Q: What surface of the target does this nanobody cover?

A: It covers a patch made mostly of loops and helices on a GNAT family acetyltransferase from Bacteroidota, with basic side chains in one part and aromatic ones in another. All the complexes here are computed models, and the binding outcomes are predictions drawn from them, not measurements.

Q: Here is the target sequence: MNTREFNVQHTSETEWEEIIGLFDLAMQLDGKNGYKVWNYIDEDGLRNDIRSKKQYKIVQHGDIVCLFSIQYADPHIWKEREQGDALYLHRIVVNPKFKGQKHFEKVLRWAREHAQESGFKFIRMDTWADNDRIINYYKSFGFDFIGNHTTGSEAELPIQNRNLKVALLQLPLTAT

And here is the starting nanobody: EVQLVESGGGLVQAGGSLRLSCVASGITRPNTERAWYRQPPGNERDWVATIVGKLTQYADSVKGRFTVSRDNAKNTLYLQMNSLEPEDTATYYCWDGARAIWGQGTLVTVSS

Modelled complex:
């Protein structure tokens, strides 16, 4: 068996229906399991990320197994910590048909390589502050819990991202 | 207060070259995301190129013809545009990702 049987690729606008369908399904399943869910998807933001090569898919044997987005800045959440030295992971969605296969490890391997090629010092993410299971899961990969943050009601934030309590997680990258 | 000012646009014949500049005022950081977008007449603003840290990325339509670079000592972002085509006609905008601010744009017209 090949050790690299998956590929991380940019998404394209021609895949819109499949991508949005996976986001919708992930929201439905999280709601049924009692987790907090988004009220709706920021479609304009997602399209902008696709167009600017910030939306990614992990493909394994021809199937999309995971989706994730990146940003190179997040000043509304990370505020004074924003120093242009971090890669931000957002909207990580596992295809339910392929759950339980630790797809985050694939995301993180790619993110480490991408961040090192870009000269960044950190990988950052945020998640629901009251979801200890997911927080501990990310910490098991070496992420540090930095603290909680409650998003404001700023007009610059999409309405679905206002007044949310999130946990801030940061992975330092080795300088060597 | 950061402002971005683009320059270098103009009229050029197909096959020609231009270099756009975007001077940033205020404090900038060397690794922050900077990008070029363009808005063709009557169309939406389209992504052209990004520079962040050591990474450069390009829209497929410009790859191989355009080069993004920066001079941190001058707080200036550049876009070198070679082998220009009439479809490259647009107002070109620079963008600072860390502050989510735009320049006011510079017009490039490529005649056939």
């Amino acid at each position: 068996m090949n050790t690299r049987e998956f590929n991380v690729q940019h998404t394209s606008e021609t895949e819109w229906e499949e991508i949005i369908g996976l986001f919708d399904l992930a929201m439905q399943l999280d709601g049924k399991n009692g987790y907090k869910v988004w009220n709706y998807i920021d479609e304009d933001g997602l399209r902008n990320d696709i167009r600017s090569k910030k939306q990614y898919k992990i493909v394994q044997h021809g199937d999309i197994v995971c989706l994730f987005s990146i940003q190179y800045a997040d000043p509304h959440i990370w505020k004074e910590r924003e120093q242009g030295d971090a890669l931000y992971l957002h909207r990580i969605v596992v295809n339910p048909k392929f759950k339980g296969q630790k797809h985050f490890e694939k995301v993180l391997r790619w993110a480490r390589e991408h961040a090192q090629e870009s000269g960044f010092k950190f990988i950052r993410m945020d998640t629901w502050a009251d979801n200890d299971r997911i927080i501990n899961y990310y910490k098991s990969f070496g992420f540090d819990f930095i603290g909680n943050h409650t998003t404001g009601s700023e007009a610059e934030l999409p309405i679905q991202n206002r007044n949310l309590k999130v946990a801030l997680l940061q992975l330092p990258l080795t300088a060597t | 207060e950061v402002q971005l000012v683009e320059s270098g646009g103009g009229l050029v014949q197909a096959g020609g070259s231009l270099r756009l500049s975007c001077v940033a005022s205020g404090i900038t950081r060397p690794n922050t995301e900077r990008a070029w977008y363009r808005q063709p007449p009557g169309n939406e603003r389209d992504w052209v190129a990004t520079i962040v840290g050591k990474l450069t990325q390009y829209a497929d339509s410009v790859k191989g013809r355009f080069t993004v670079s920066r001079d941190n000592a001058k707080n200036t972002l550049y876009l070198q545009m070679n082998s220009l085509e009439p479809e490259d006609t647009a107002t070109y905008y620079c963008w600072d990702g860390a502050r989510a601010i735009w320049g006011q744009g510079t017009l490039v017209t490529v005649s056939s």

Numbering each chain sequentially, without an antibody scheme, where do they meet?

A: In the binder's CDR1, R29 hydrogen-bonds to target Q83, while E33 pairs with target K54 and rests on target Y72. CDR2 lies against target Y72, H114, S118 and F120. From the framework, W47 covers target S52 and K53, and E44 and D60 form salt bridges with target R51 and K53, respectively.

Q: Does changing the binder's L to H at position 55 cost us anything in binding?

A: No, it gains predicted binding and becomes the working design. This CDR2 leucine touches target Y72, H114 and S118, whereas histidine keeps only H114. Elsewhere, binder R29 and Q57 gain hydrogen bonds to target Q83 and H10, and binder K63 nears the like-charged target K53. Binder E44 loses its salt bridge, and binder K54 its backbone bond to target S118. The benefit may come from this broader resettling.

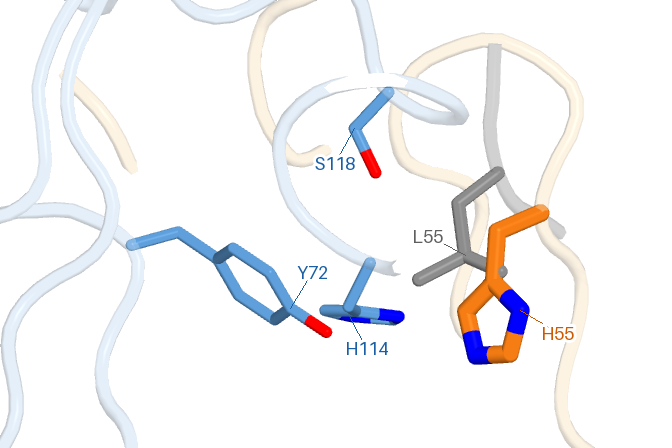
L to H at position 55, with the old side chain gray, the new one orange, and target Y72, H114 and S118 blue. The close-ups each come from a single predicted structure, whose polar contacts are dashed; the discussion ignores those that don't recur across predictions.

Q: Would you expect K to Y at position 54 to help the binder engage the target?

A: No, it should hinder engagement, so lysine stays. This CDR2 lysine only grazes target E117, and tyrosine finds no lasting contact. Losing a positive charge near that glutamate may matter.

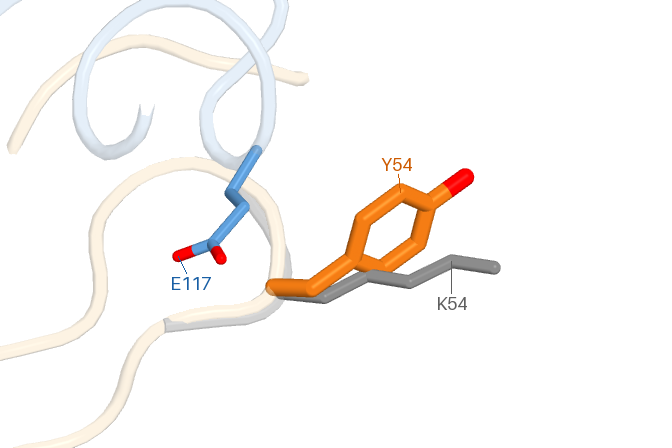
K to Y at position 54, with target E117.

Q: Is the design with R to I at position 29 a poorer binder than the working design?

A: No, it is predicted to be equivalent, and arginine is kept. Isoleucine in CDR1 still lies against target Q83 but cannot make arginine's hydrogen bonds to it, suggesting that those bonds add little.

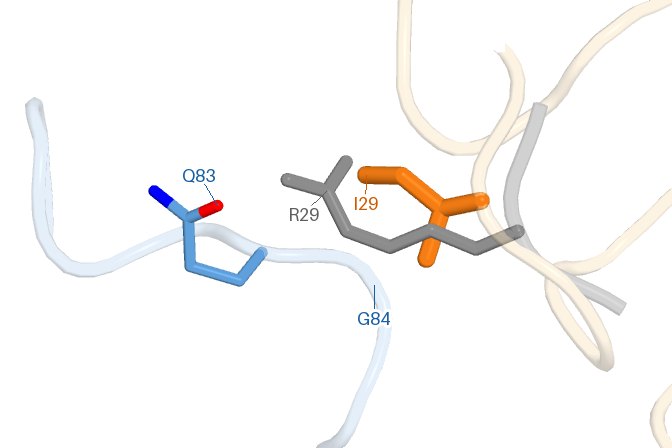
R to I at position 29, with target Q83 and G84.

Q: How does V to T at position 52 look for binding?

A: Poor; modelled binding deteriorates and the edit is dropped. Threonine keeps this CDR2 valine's contacts with target Y72 and F120 and adds a hydrogen bond to target S118. That bond may not repay the cost of taking a hydroxyl out of water and placing it beside aromatic rings.

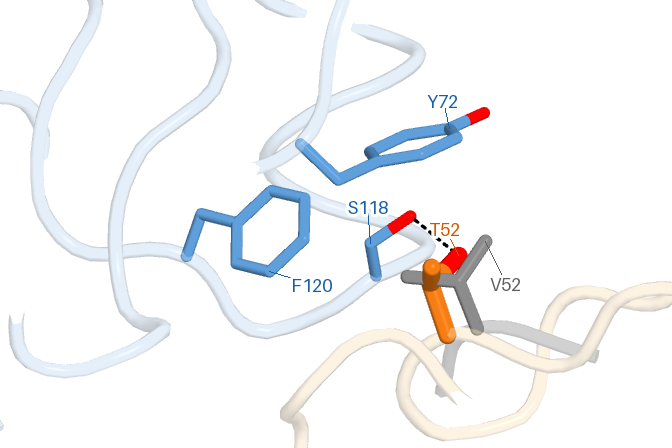
V to T at position 52, with target Y72, S118 and F120.

Q: Is binding preserved, improved or reduced following V to M at position 52?

A: Greatly reduced in the prediction, so valine stays. Methionine reaches target S118 as well as Y72 and F120, but its longer side chain may crowd the site.

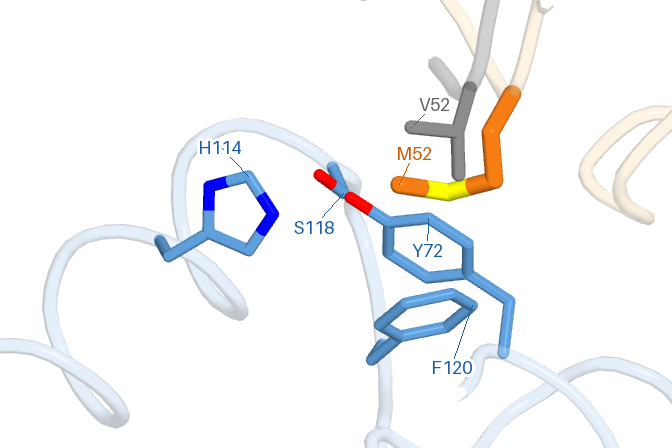
V to M at position 52, with target Y72, H114, S118 and F120.

Q: Does V to I at position 52 cost us anything?

A: Yes, a great deal of predicted binding is lost, and the edit is set aside. Isoleucine meets target Y72 and F120 just as valine does, so the contacts alone do not explain it. There may be no room for the extra carbon.

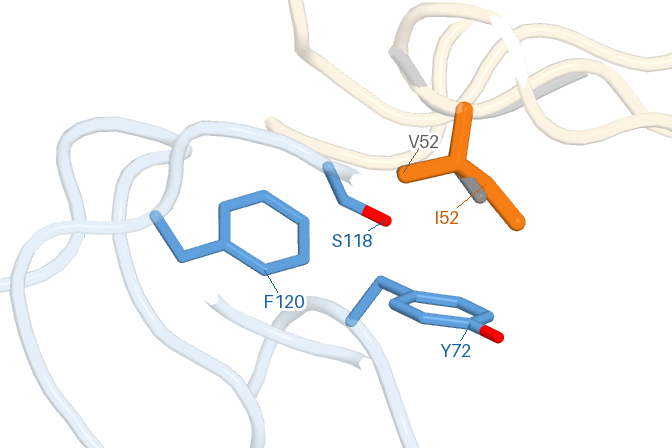
V to I at position 52, with target Y72, S118 and F120.

Q: Would you expect R to Q at position 29 to help?

A: No, modelled engagement seems unaffected, and arginine remains. Glutamine still rests on target Q83 and hydrogen-bonds to its backbone, trading arginine's other bond to Q83 for one to the backbone of target G84. The positive charge appears dispensable.

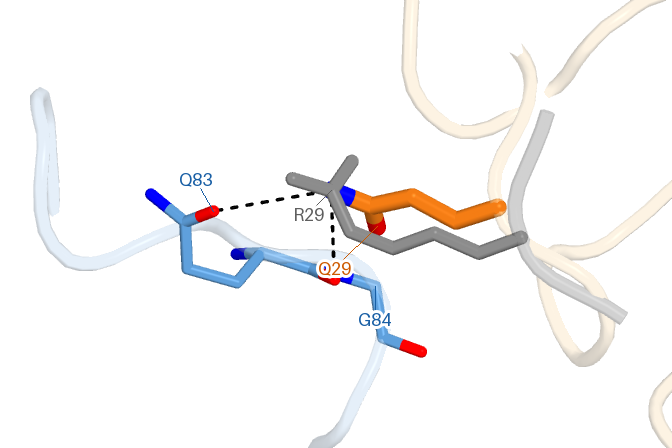
R to Q at position 29, with target Q83 and G84.

Q: Does Q to E at position 57 make a poorer binder than the working design?

A: No, a better one by prediction, and the edit joins H55 in the working design. This CDR2 residue keeps its hydrogen bond to target H10 but stops leaning on target K53. A negative charge plausibly suits that basic neighborhood, although no new salt bridge appears.

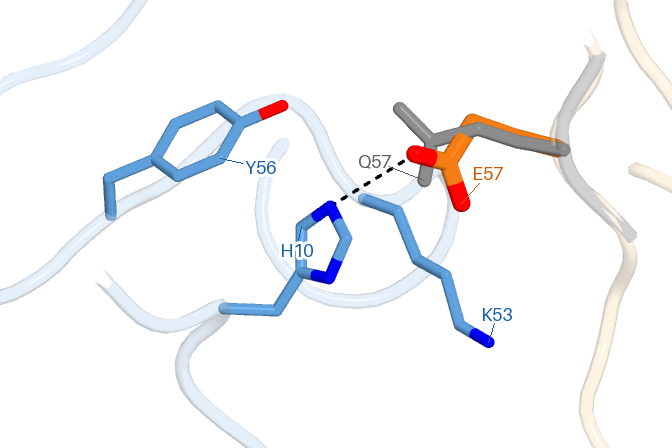
Q to E at position 57, with target H10, K53 and Y56.

Q: With binder E57 in place, how does V to I at position 52 look?

A: Poor; computed binding falls, though less steeply than before, and valine is retained. Both side chains touch target Y72 and F120, so crowding is again a possible cause.

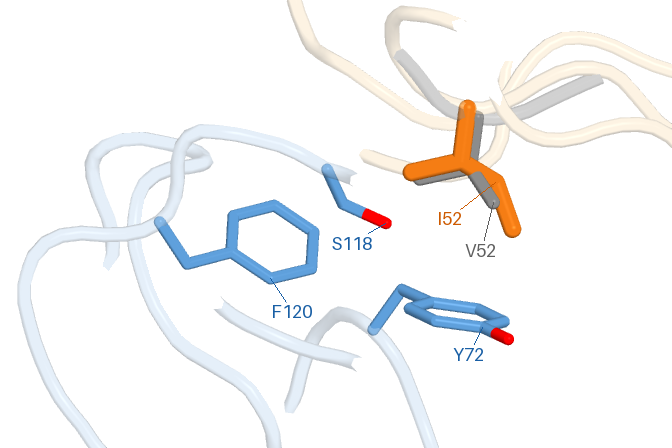
V to I at position 52, with target Y72, S118 and F120.

Q: Is binding preserved, improved or reduced following G to Y at position 97?

A: Sharply reduced in the model, so glycine stays. This CDR3 glycine just brushes target A73. Tyrosine presses against it, but binder R29 loses its bond to the target Q83 backbone and binder T32 leaves target G84. The ring may push CDR1 out of place.

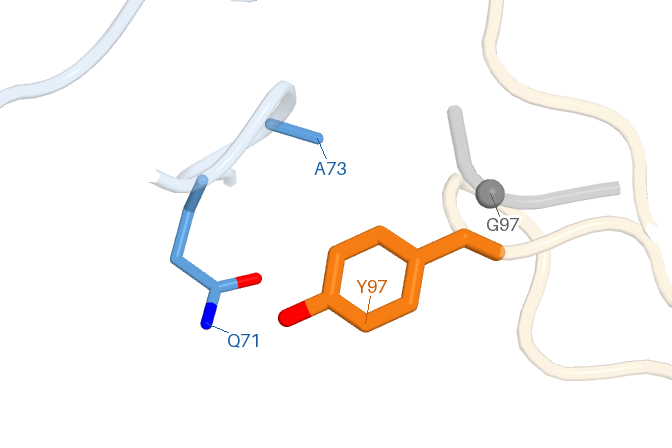
G to Y at position 97, with target Q71 and A73.

Q: Does Y to I at position 58 cost us any binding?

A: No cost; predicted binding holds, and the working design keeps tyrosine. This CDR2 residue hydrogen-bonds to target K53 through its own backbone, which isoleucine can do equally well. Binder E57 also settles against target K53, without evident benefit.

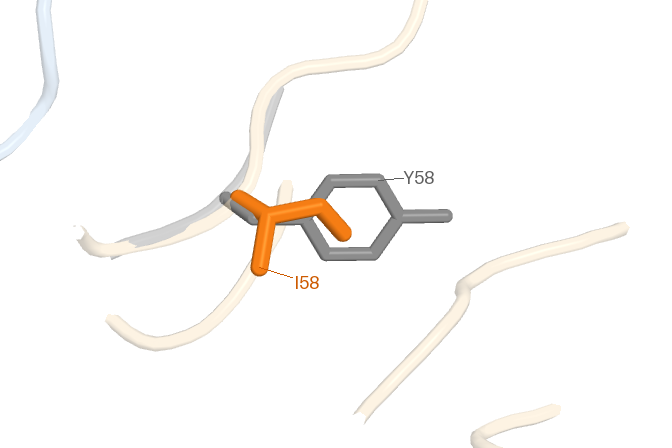
Y to I at position 58, with no target residue near enough to draw.

Q: Would you expect N to D at position 31 to help engagement?

A: No, it looks unaffected in the model, so asparagine stays. In CDR1, asparagine rests against target S118, while aspartate only skims S118 and F120. Neither the looser contact nor the added charge seems important.

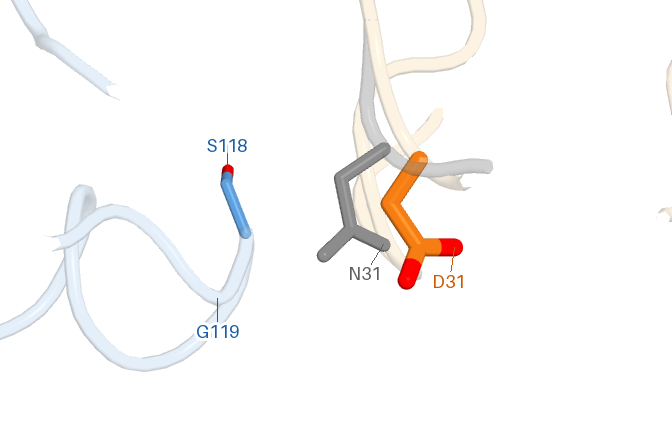
N to D at position 31, with target S118 and G119.

Q: Is the design with E to T at position 57 a poorer binder?

A: No, it is computed to be about equal, and glutamate is kept. Threonine loses the hydrogen bond to target H10 and has no stable contact of its own. Neither that bond nor the charge seems essential, which leaves glutamate's advantage over glutamine without a firm explanation.

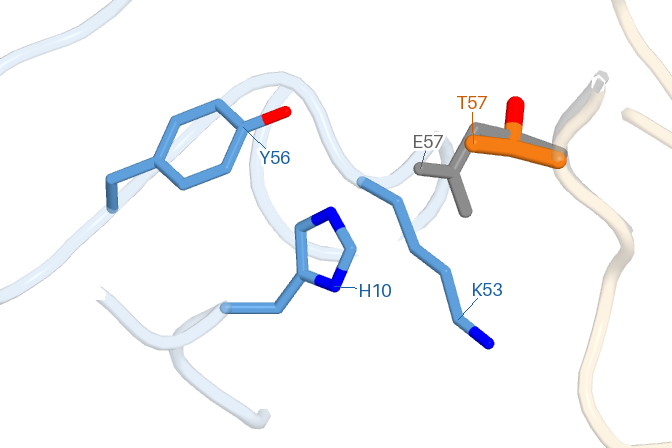
E to T at position 57, with target H10, K53 and Y56.

Q: How does G to L at position 97 look for binding?

A: Poor; binding is expected to weaken, and glycine remains. Leucine turns a faint touch on target A73 into contact with both A73 and Y72. Binder N31 gains contacts with target G119 and F120, including a hydrogen bond to the G119 backbone, but binder T32 again leaves target G84. Bulk here may shift CDR1, or the loop may need glycine's flexibility.

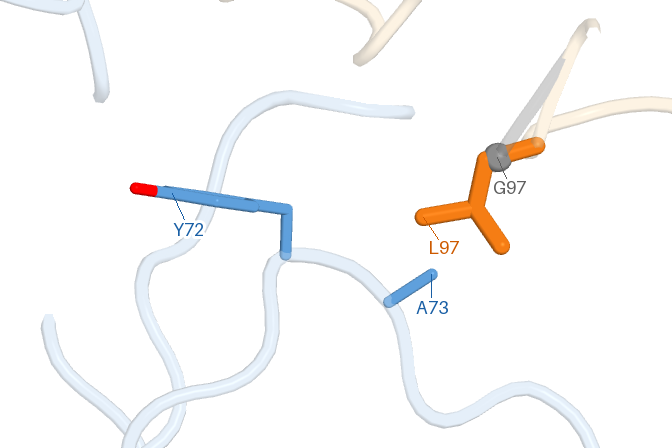
G to L at position 97, with target Y72 and A73.

Q: Is binding preserved, improved or reduced following K to H at binder position 54?

A: Preserved, by prediction, and lysine stays. Histidine grazes target E117 as lysine does. Since histidine is mostly neutral, lost charge alone is unlikely to explain the tyrosine result; the larger ring may simply fit less well.

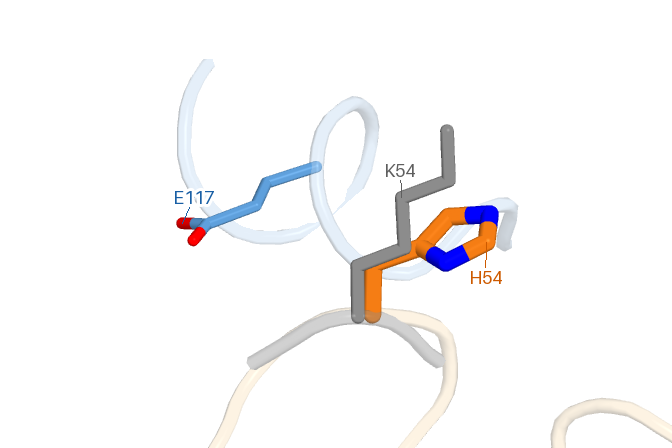
K to H at position 54, with target E117.

Q: Does V to A at position 52 cost us anything?

A: No, it gains modelled binding, and alanine enters the working design. It keeps target Y72 and lets go of F120. Binder K54 now lies against target S118 and recovers their backbone hydrogen bond, while binder E57 trades its bond to target H10 for contact with target K53. Binder R29 loses its bond to the target Q83 backbone, and binder T32 leaves target G84. A smaller side chain may let CDR2 sit closer, outweighing those losses.

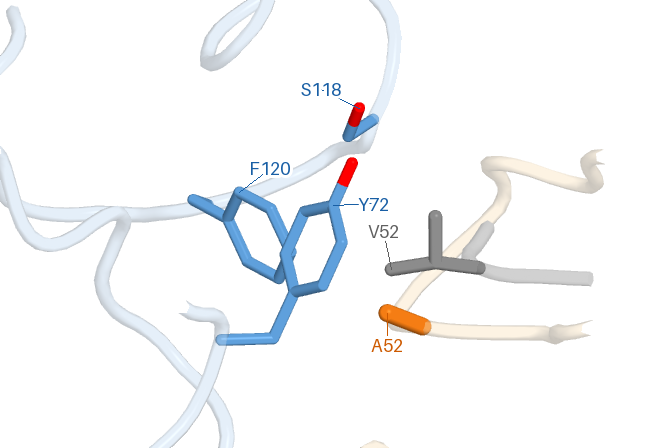
V to A at position 52, with target Y72, S118 and F120.

Q: Would you expect A to I at position 98 to help?

A: No, predicted engagement is about the same, so alanine stays. This CDR3 alanine lightly touches target A73 and P75, whereas isoleucine reaches target E82. A hydrophobic side chain probably gains little against that charged partner.

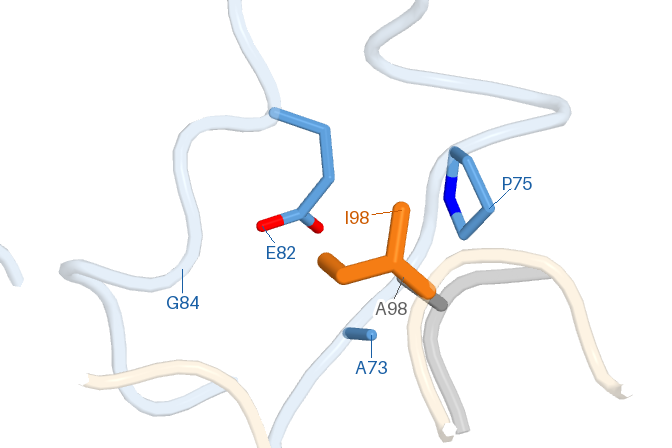
A to I at position 98, with target A73, P75, E82 and G84.

Q: Does the reversal, H to L at position 55, give a poorer binder than the working design?

A: Yes, a poorer one in the prediction, so histidine is retained. Leucine keeps target H114 and regains target Y72, yet the extra contact does not pay. Histidine's flat, polar ring may be the better neighbor for H114.

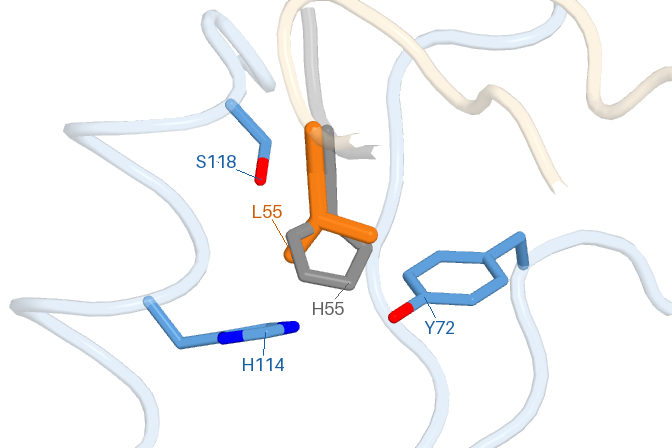
H to L at position 55, with target Y72, H114 and S118.

Q: Which design comes out best overall?

A: The one combining V to A at position 52, L to H at position 55 and Q to E at position 57, all in CDR2. It is predicted to bind far better than the start, and its interface is modelled with confidence.

Its sequence is: EVQLVESGGGLVQAGGSLRLSCVASGITRPNTERAWYRQPPGNERDWVATIAGKHTEYADSVKGRFTVSRDNAKNTLYLQMNSLEPEDTATYYCWDGARAIWGQGTLVTVSS

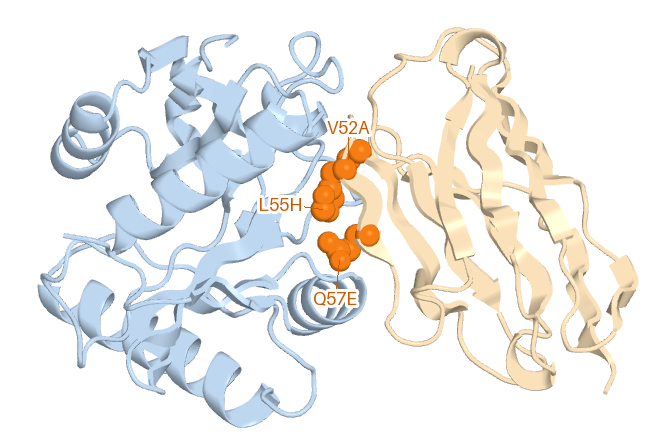
The final complex, with the target pale blue, the binder pale orange, and side chains that differ from the start as orange spheres.

Q: What does this target want from a binder?

A: The predictions favor a compact CDR2: alanine at binder position 52 against target Y72, histidine at 55 against target H114, and lysine or histidine at 54. At binder position 57, glutamate is favored over glutamine, with threonine doing about as well.

The modelled interface also rests on salt bridges from binder E33 and D60 to target K54 and K53, and on the ring of binder W47 over target S52 and K53, although no edit tests these. Binder position 58 bonds through its backbone and, like 29, 31 and 98, tolerates the edits tried.

The predictions disfavor threonine or side chains larger than valine at binder position 52, tyrosine at 54, leucine at 55, and bulky replacements for glycine at 97. On this surface, they favor a close fit over additional side-chain contact.